Client: The target is a DUF3168 domain-containing protein from Eubacteriales.

Target sequence: MDNQINDLIKRLRLSSTLGGIKFALAYPYSRRPCTLSSRVAVIVPESMELESIGVDCLDYAGKAAIGINLFSPYRLGSPSAFDTMQKIVEQAITPMVTKIYVSPLETDESTECYRLKAVLTFDVDLSKEEENE

Starting antibody Fv: VH: EVQLVQSGAEVKKPGESLKISCKASGYRSSDYWRGWVRQMPGKGLEWMGIIGDSDSGKRYSPSFQGQVTISADKSISTAYLQWSSLKASDTAMYYCARGDLLTFAMDYWGQGTLVTVSS VL: DIQMTQSPSSLSASVGDRVTITCQASQDTSGFLNWYQQKPGKAPKLLIYDADSLETGVPSRFSGSGSGTDFTLTISSLQPEDIATYYCQQENSRSPFTFGQGTKVEIK

Consultant: Every structure and change in binding described here is predicted, not measured.

Client: Numbering each chain sequentially, is S to L at light position 30 likely to hurt the interaction?

Consultant: Yes, it likely does. Serine grazes target G20, K22 and S38, while leucine rests against G20 and S38. Light S93 also loses its hydrogen bond to the target S15 backbone, which may outweigh the added packing.

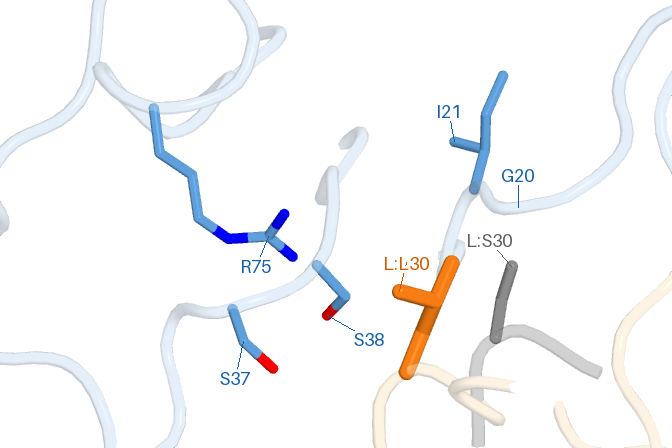
Light S to L at position 30 near target G20 and S38, with the old side chain gray, the new orange and the target blue. These views use one predicted model apiece and draw its polar contacts as dashes; only those that persist from model to model count as bonds in the text.

Client: How does T to W at heavy position 103, with D to W at light 50, compare with the running best?

Consultant: It probably underperforms by far. Heavy T103 has no steady contact, and light D50 only brushes target K22. Two bulky rings may crowd the interface, but the mutant cannot be placed reliably.

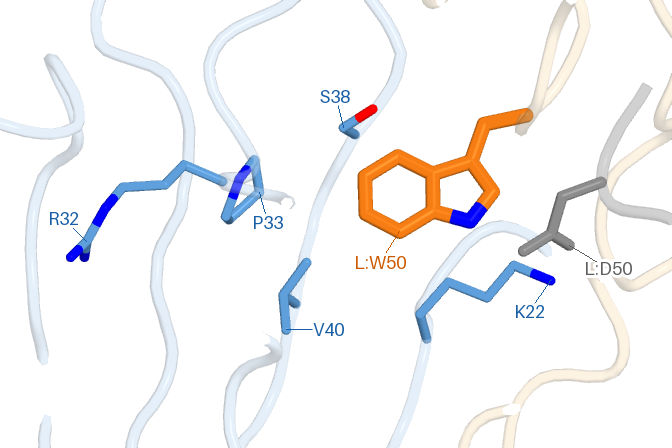
Light D to W at position 50 near target K22 and S38.

Client: Is binding worse or better with L to I at heavy 102, S to L at light 30 and F to R at light 32?

Consultant: Much worse, as predicted. Heavy L102 nestles against target I9, F23 and L25, and light F32 covers target G20 to K22. Arginine might be repelled by that lysine, but the pose is uncertain and the mutations are not separable.

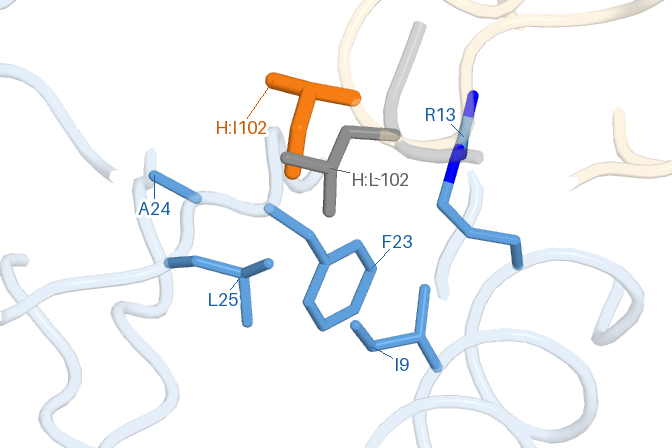
Heavy L to I at position 102, overlaid on the earlier pose near target I9, F23 and L25.

Client: True or false: L to I at heavy 101 would cost some binding.

Consultant: True, binding is predicted to drop. Leucine lies along the target helix at N6, I9 and K10. Isoleucine branches nearer the backbone and may fit less well, though its contacts are unresolved.

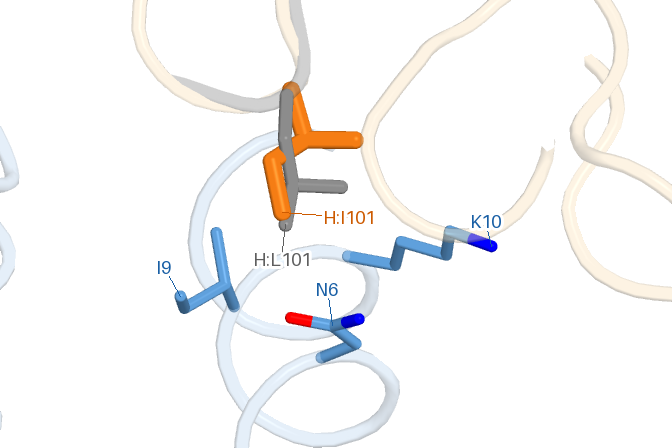
Heavy L to I at position 101 near target N6, I9 and K10.

Client: Is the light-chain mutant with T to V at 29, E to D at 91 and R to K at 94 stronger or weaker?

Consultant: Predicted to be far weaker. Light T29 makes no steady contact, light E91 forms a salt bridge with target R13, and light R94 leans on target G19. These mutations look conservative, and without a dependable pose the loss is unexplained.

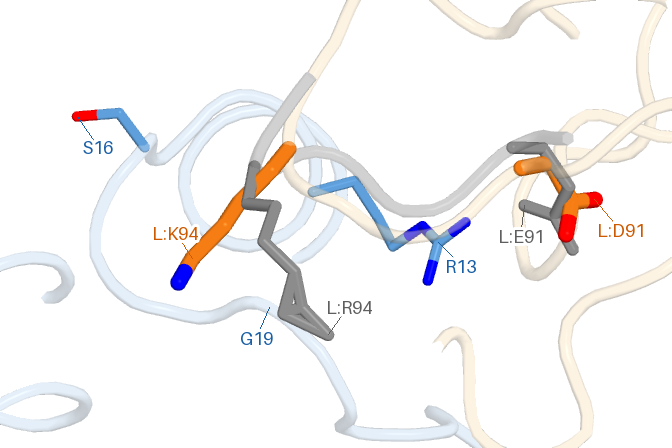
Light E to D at position 91 and R to K at 94 near target R13 and G19.

Client: Would W to F at heavy 33, with F to D at light 32, hurt the interaction?

Consultant: Yes, probably severely. Both aromatic contacts change at once: heavy W33 against target K10 and L14, and light F32 against target G20 to K22. The model cannot settle on a pose, and neither mutation can be singled out.

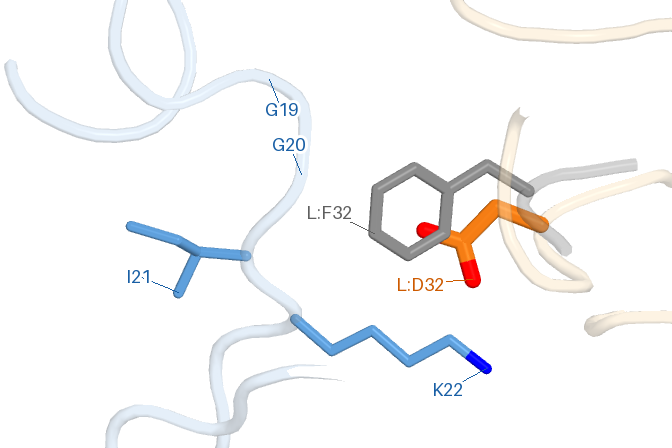
Light F to D at position 32, overlaid on the earlier pose near target G20 and K22.

Client: Evaluate F to D at light 32 with E to T at light 91.

Consultant: It probably outperforms the starting design and becomes the running best. Light D32 trades ring packing for a salt bridge with target K22, while light T91 gives up the bridge to target R13 and hardly reaches it. So aspartate at 32 can work, depending on the accompanying mutations.

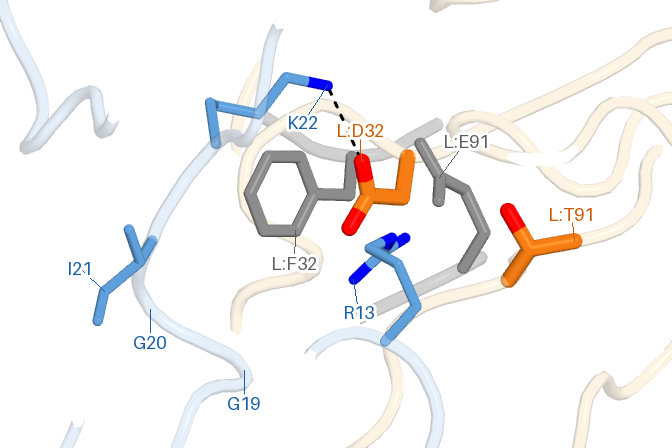
Light F to D at position 32 and E to T at 91 near target R13 and K22.

Client: Worse or better with heavy W to Y at 33, R to Y at 59 and F to R at 104?

Consultant: Far worse in the prediction. Heavy W33 and R59 both contact target L14, and heavy F104 sits against target R13. Putting arginine beside arginine could be repulsive, but no trustworthy pose confirms it.

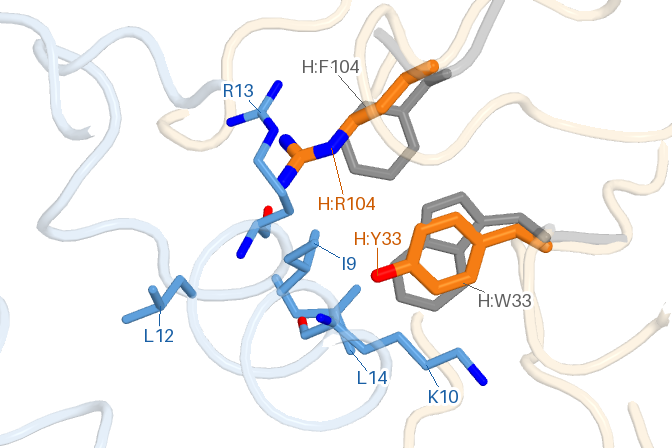
Heavy W to Y at position 33 and F to R at 104, overlaid on the earlier pose near target K10, R13 and L14.

Client: True or false: F to V at heavy 104 would cost binding.

Consultant: False; it gains predicted binding and is carried forward. Valine still touches target R13. Light T91 now hydrogen-bonds to that arginine and light S93 to the target G19 backbone, although heavy L101 loses target I9. The smaller side chain may let R13 settle against the light chain.

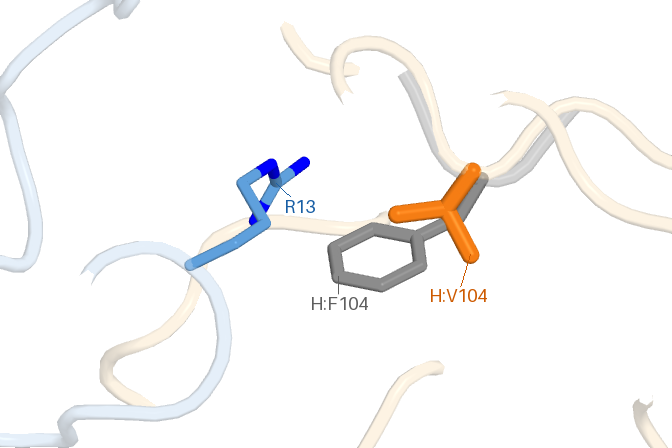
Heavy F to V at position 104 beside target R13.

Client: Is the mutant with W to F at heavy 33 and G to H at heavy 57 stronger or weaker?

Consultant: Much weaker, by prediction. Heavy W33 spans target K10, R13 and L14, while heavy G57 just skims L14. The new arrangement is too uncertain to explain the drop.

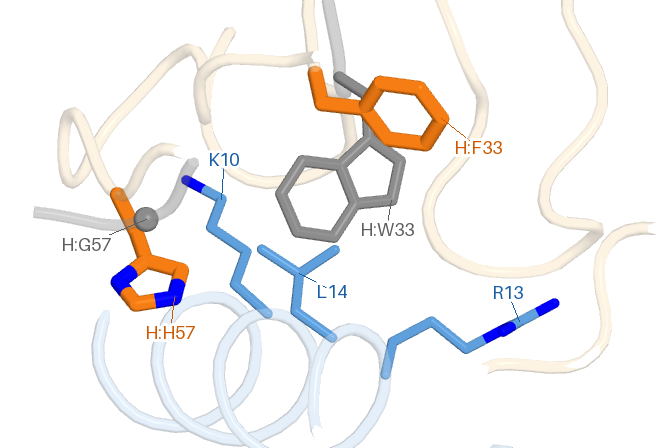
Heavy W to F at position 33 and G to H at 57, overlaid on the earlier pose near target K10, R13 and L14.

Client: Is it likely to hurt if I combine W to F at heavy 33, G to I at heavy 57 and D to Y at light 32?

Consultant: No, it should help, making this the running best. Heavy F33 keeps tryptophan's partners, and heavy I57 reaches target D7, K10 and R11. Light Y32 gives up the salt bridge but lies against target R13 and K22 and hydrogen-bonds to the I21 and F23 backbone. Heavy S30 also gains a hydrogen bond to target N3, and heavy I50 and R59 engage target L14, while light S93 loses its bond to G19. Broader coverage may explain the gain, which belongs to all three mutations together.

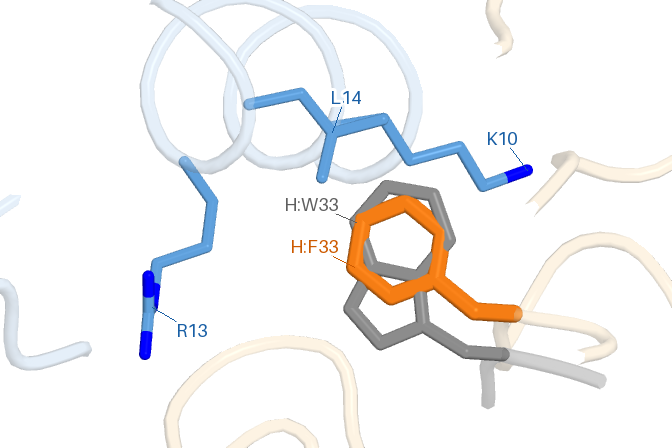
Heavy W to F at position 33 near target K10, R13 and L14.

Client: How does S to A at light 93 compare?

Consultant: It probably matches the running best, so serine stays. The hydrogen bond to the target S15 backbone goes, but alanine meets target L14 and heavy L101 regains target I9, perhaps compensating.

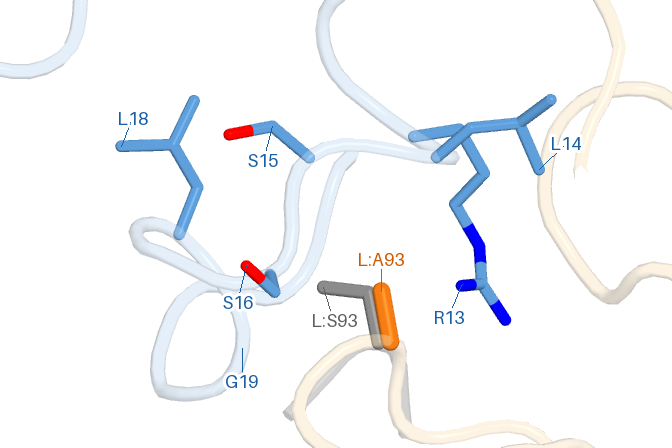
Light S to A at position 93 near target L14 and S15.

Client: Worse or better with D to Y at light 50?

Consultant: Predicted to be far worse. Light D50 by now forms a salt bridge with target K22, which neutral tyrosine cannot replace. Lost charge, added bulk or both could matter; the mutant's pose is unclear.

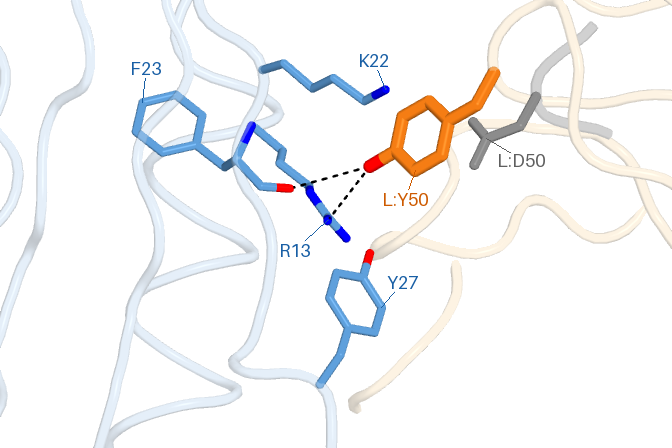
Light D to Y at position 50 near target K22 and F23.

Client: True or false: K to R at heavy 58, Y to W at light 32 and N to P at light 92 would cost binding.

Consultant: True, a large loss is predicted. Heavy K58 scarcely meets target L14, and light N92 rests on target G19. Tryptophan lacks the hydroxyl of light Y32, and proline constrains the loop. Either might contribute, but the new contacts cannot be established.

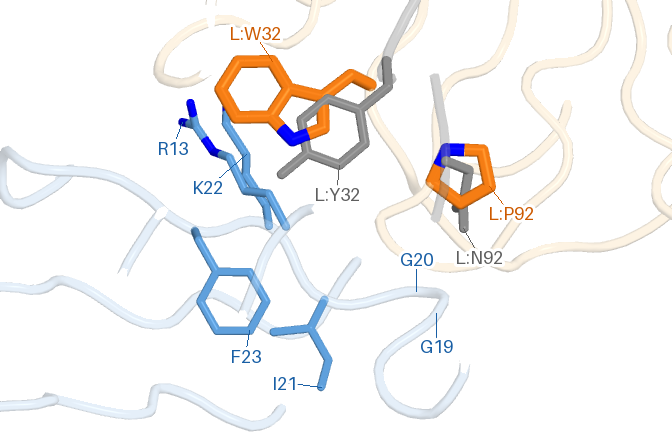
Light Y to W at position 32 and N to P at 92 near target G19 to F23.

Client: Stronger or weaker with F to Q at heavy 33, plus light S to R at 30, G to A at 31 and D to E at 50?

Consultant: Far weaker, as modelled. Glutamine removes the ring against target K10, R13 and L14. All three light positions border target K22, so arginine may bring repulsion and glutamate may misalign the salt bridge. With no reliable placement, these remain guesses.

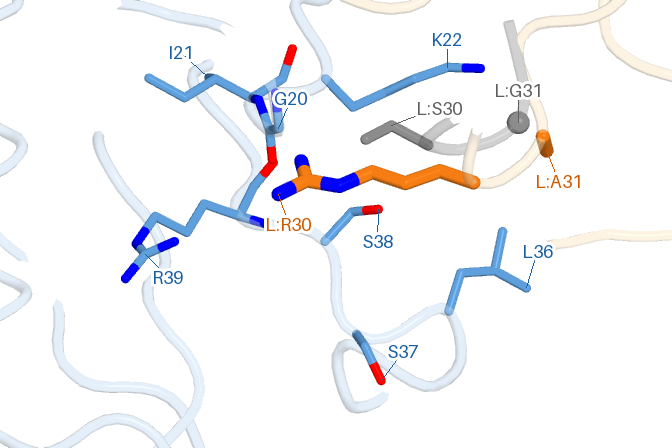
Light S to R at position 30 and G to A at 31, overlaid on the earlier pose near target K22 and S38.

Client: Is Y to E at light 32 likely to hurt?

Consultant: No, the interaction probably stays about the same, and tyrosine remains. Glutamate replaces tyrosine's contacts with a salt bridge to target R13 and a hydrogen bond to the G20 backbone. Heavy L101 regains target I9, but heavy L102 loses target A24 and L25, and heavy S30 loses target N3. The exchanges appear to balance.

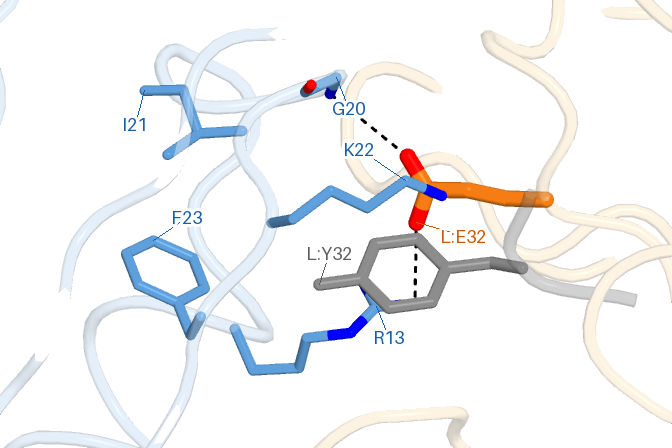
Light Y to E at position 32 near target R13, G20 and K22.

Client: Evaluate heavy S to T at 56 and I to H at 57, with light S to Y at 30 and R to A at 94.

Consultant: It probably outperforms the running best and replaces it. Heavy 56 still has no steady contact. Heavy H57 keeps target K10 and R11 but not D7, light Y30 covers target G20 and S38, and light A94 largely withdraws from target G19. Light N92 and S93 gain hydrogen bonds to the target backbone at G20 and L18, and heavy D53 no longer sits near the like-charged target D7. These gains may outweigh the lost contacts of heavy F33 with target R13 and heavy R59 with target L14, though no mutation is isolated.

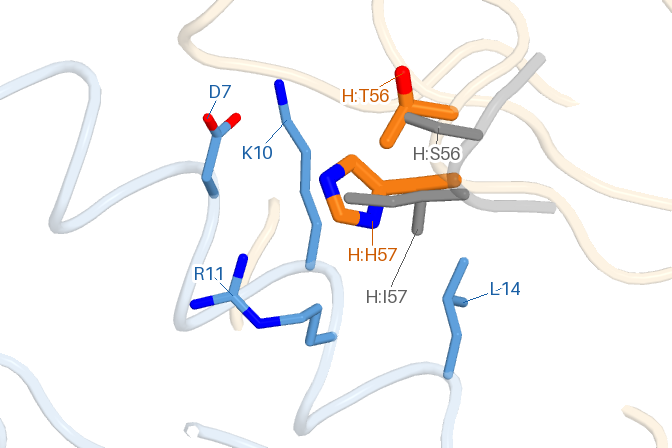
Heavy I to H at position 57 and S to T at 56 near target D7, K10 and R11.

Client: Which design is best overall?

Consultant: That mutant, with a confidently modelled interface and far better predicted binding than the start. It carries heavy F33, T56, H57 and V104, and light Y30, Y32, T91 and A94.

Its sequence: VH: EVQLVQSGAEVKKPGESLKISCKASGYRSSDYFRGWVRQMPGKGLEWMGIIGDSDTHKRYSPSFQGQVTISADKSISTAYLQWSSLKASDTAMYYCARGDLLTVAMDYWGQGTLVTVSS VL: DIQMTQSPSSLSASVGDRVTITCQASQDTYGYLNWYQQKPGKAPKLLIYDADSLETGVPSRFSGSGSGTDFTLTISSLQPEDIATYYCQQTNSASPFTFGQGTKVEIK

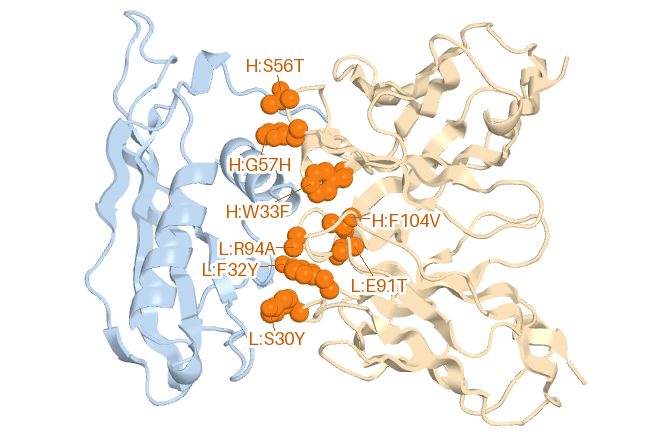
The final complex, with the target pale blue, the binder pale orange and side chains that differ from the start as orange spheres.

Client: What does this target want from a binder?

Consultant: The predictions favor nonpolar cover along its helix, with charged partners nearby. Heavy L101 meets target N6 and K10, heavy L102 meets I9, F23 and L25, and an aromatic at heavy 33 covers K10 and L14. Heavy R28 pairs with target D2, heavy D53 with K10, and light D50 with K22.

Around target R13, they favor valine over phenylalanine at heavy 104, with light T91 as a hydrogen-bond partner. Light 32 takes tyrosine or glutamate about equally well. Light N92 and S93 bond to the backbone of the target's S15 to G20 loop, although alanine is tolerated at 93.

Taken singly, the mutations to avoid are isoleucine at heavy 101, leucine at light 30 and especially tyrosine at light 50. Extra positive charge near target R13 or K22 is suspect, but appears only in combinations. Those need cautious reading, since heavy F33, heavy H57 and light D32 each occur in both predicted gains and predicted losses.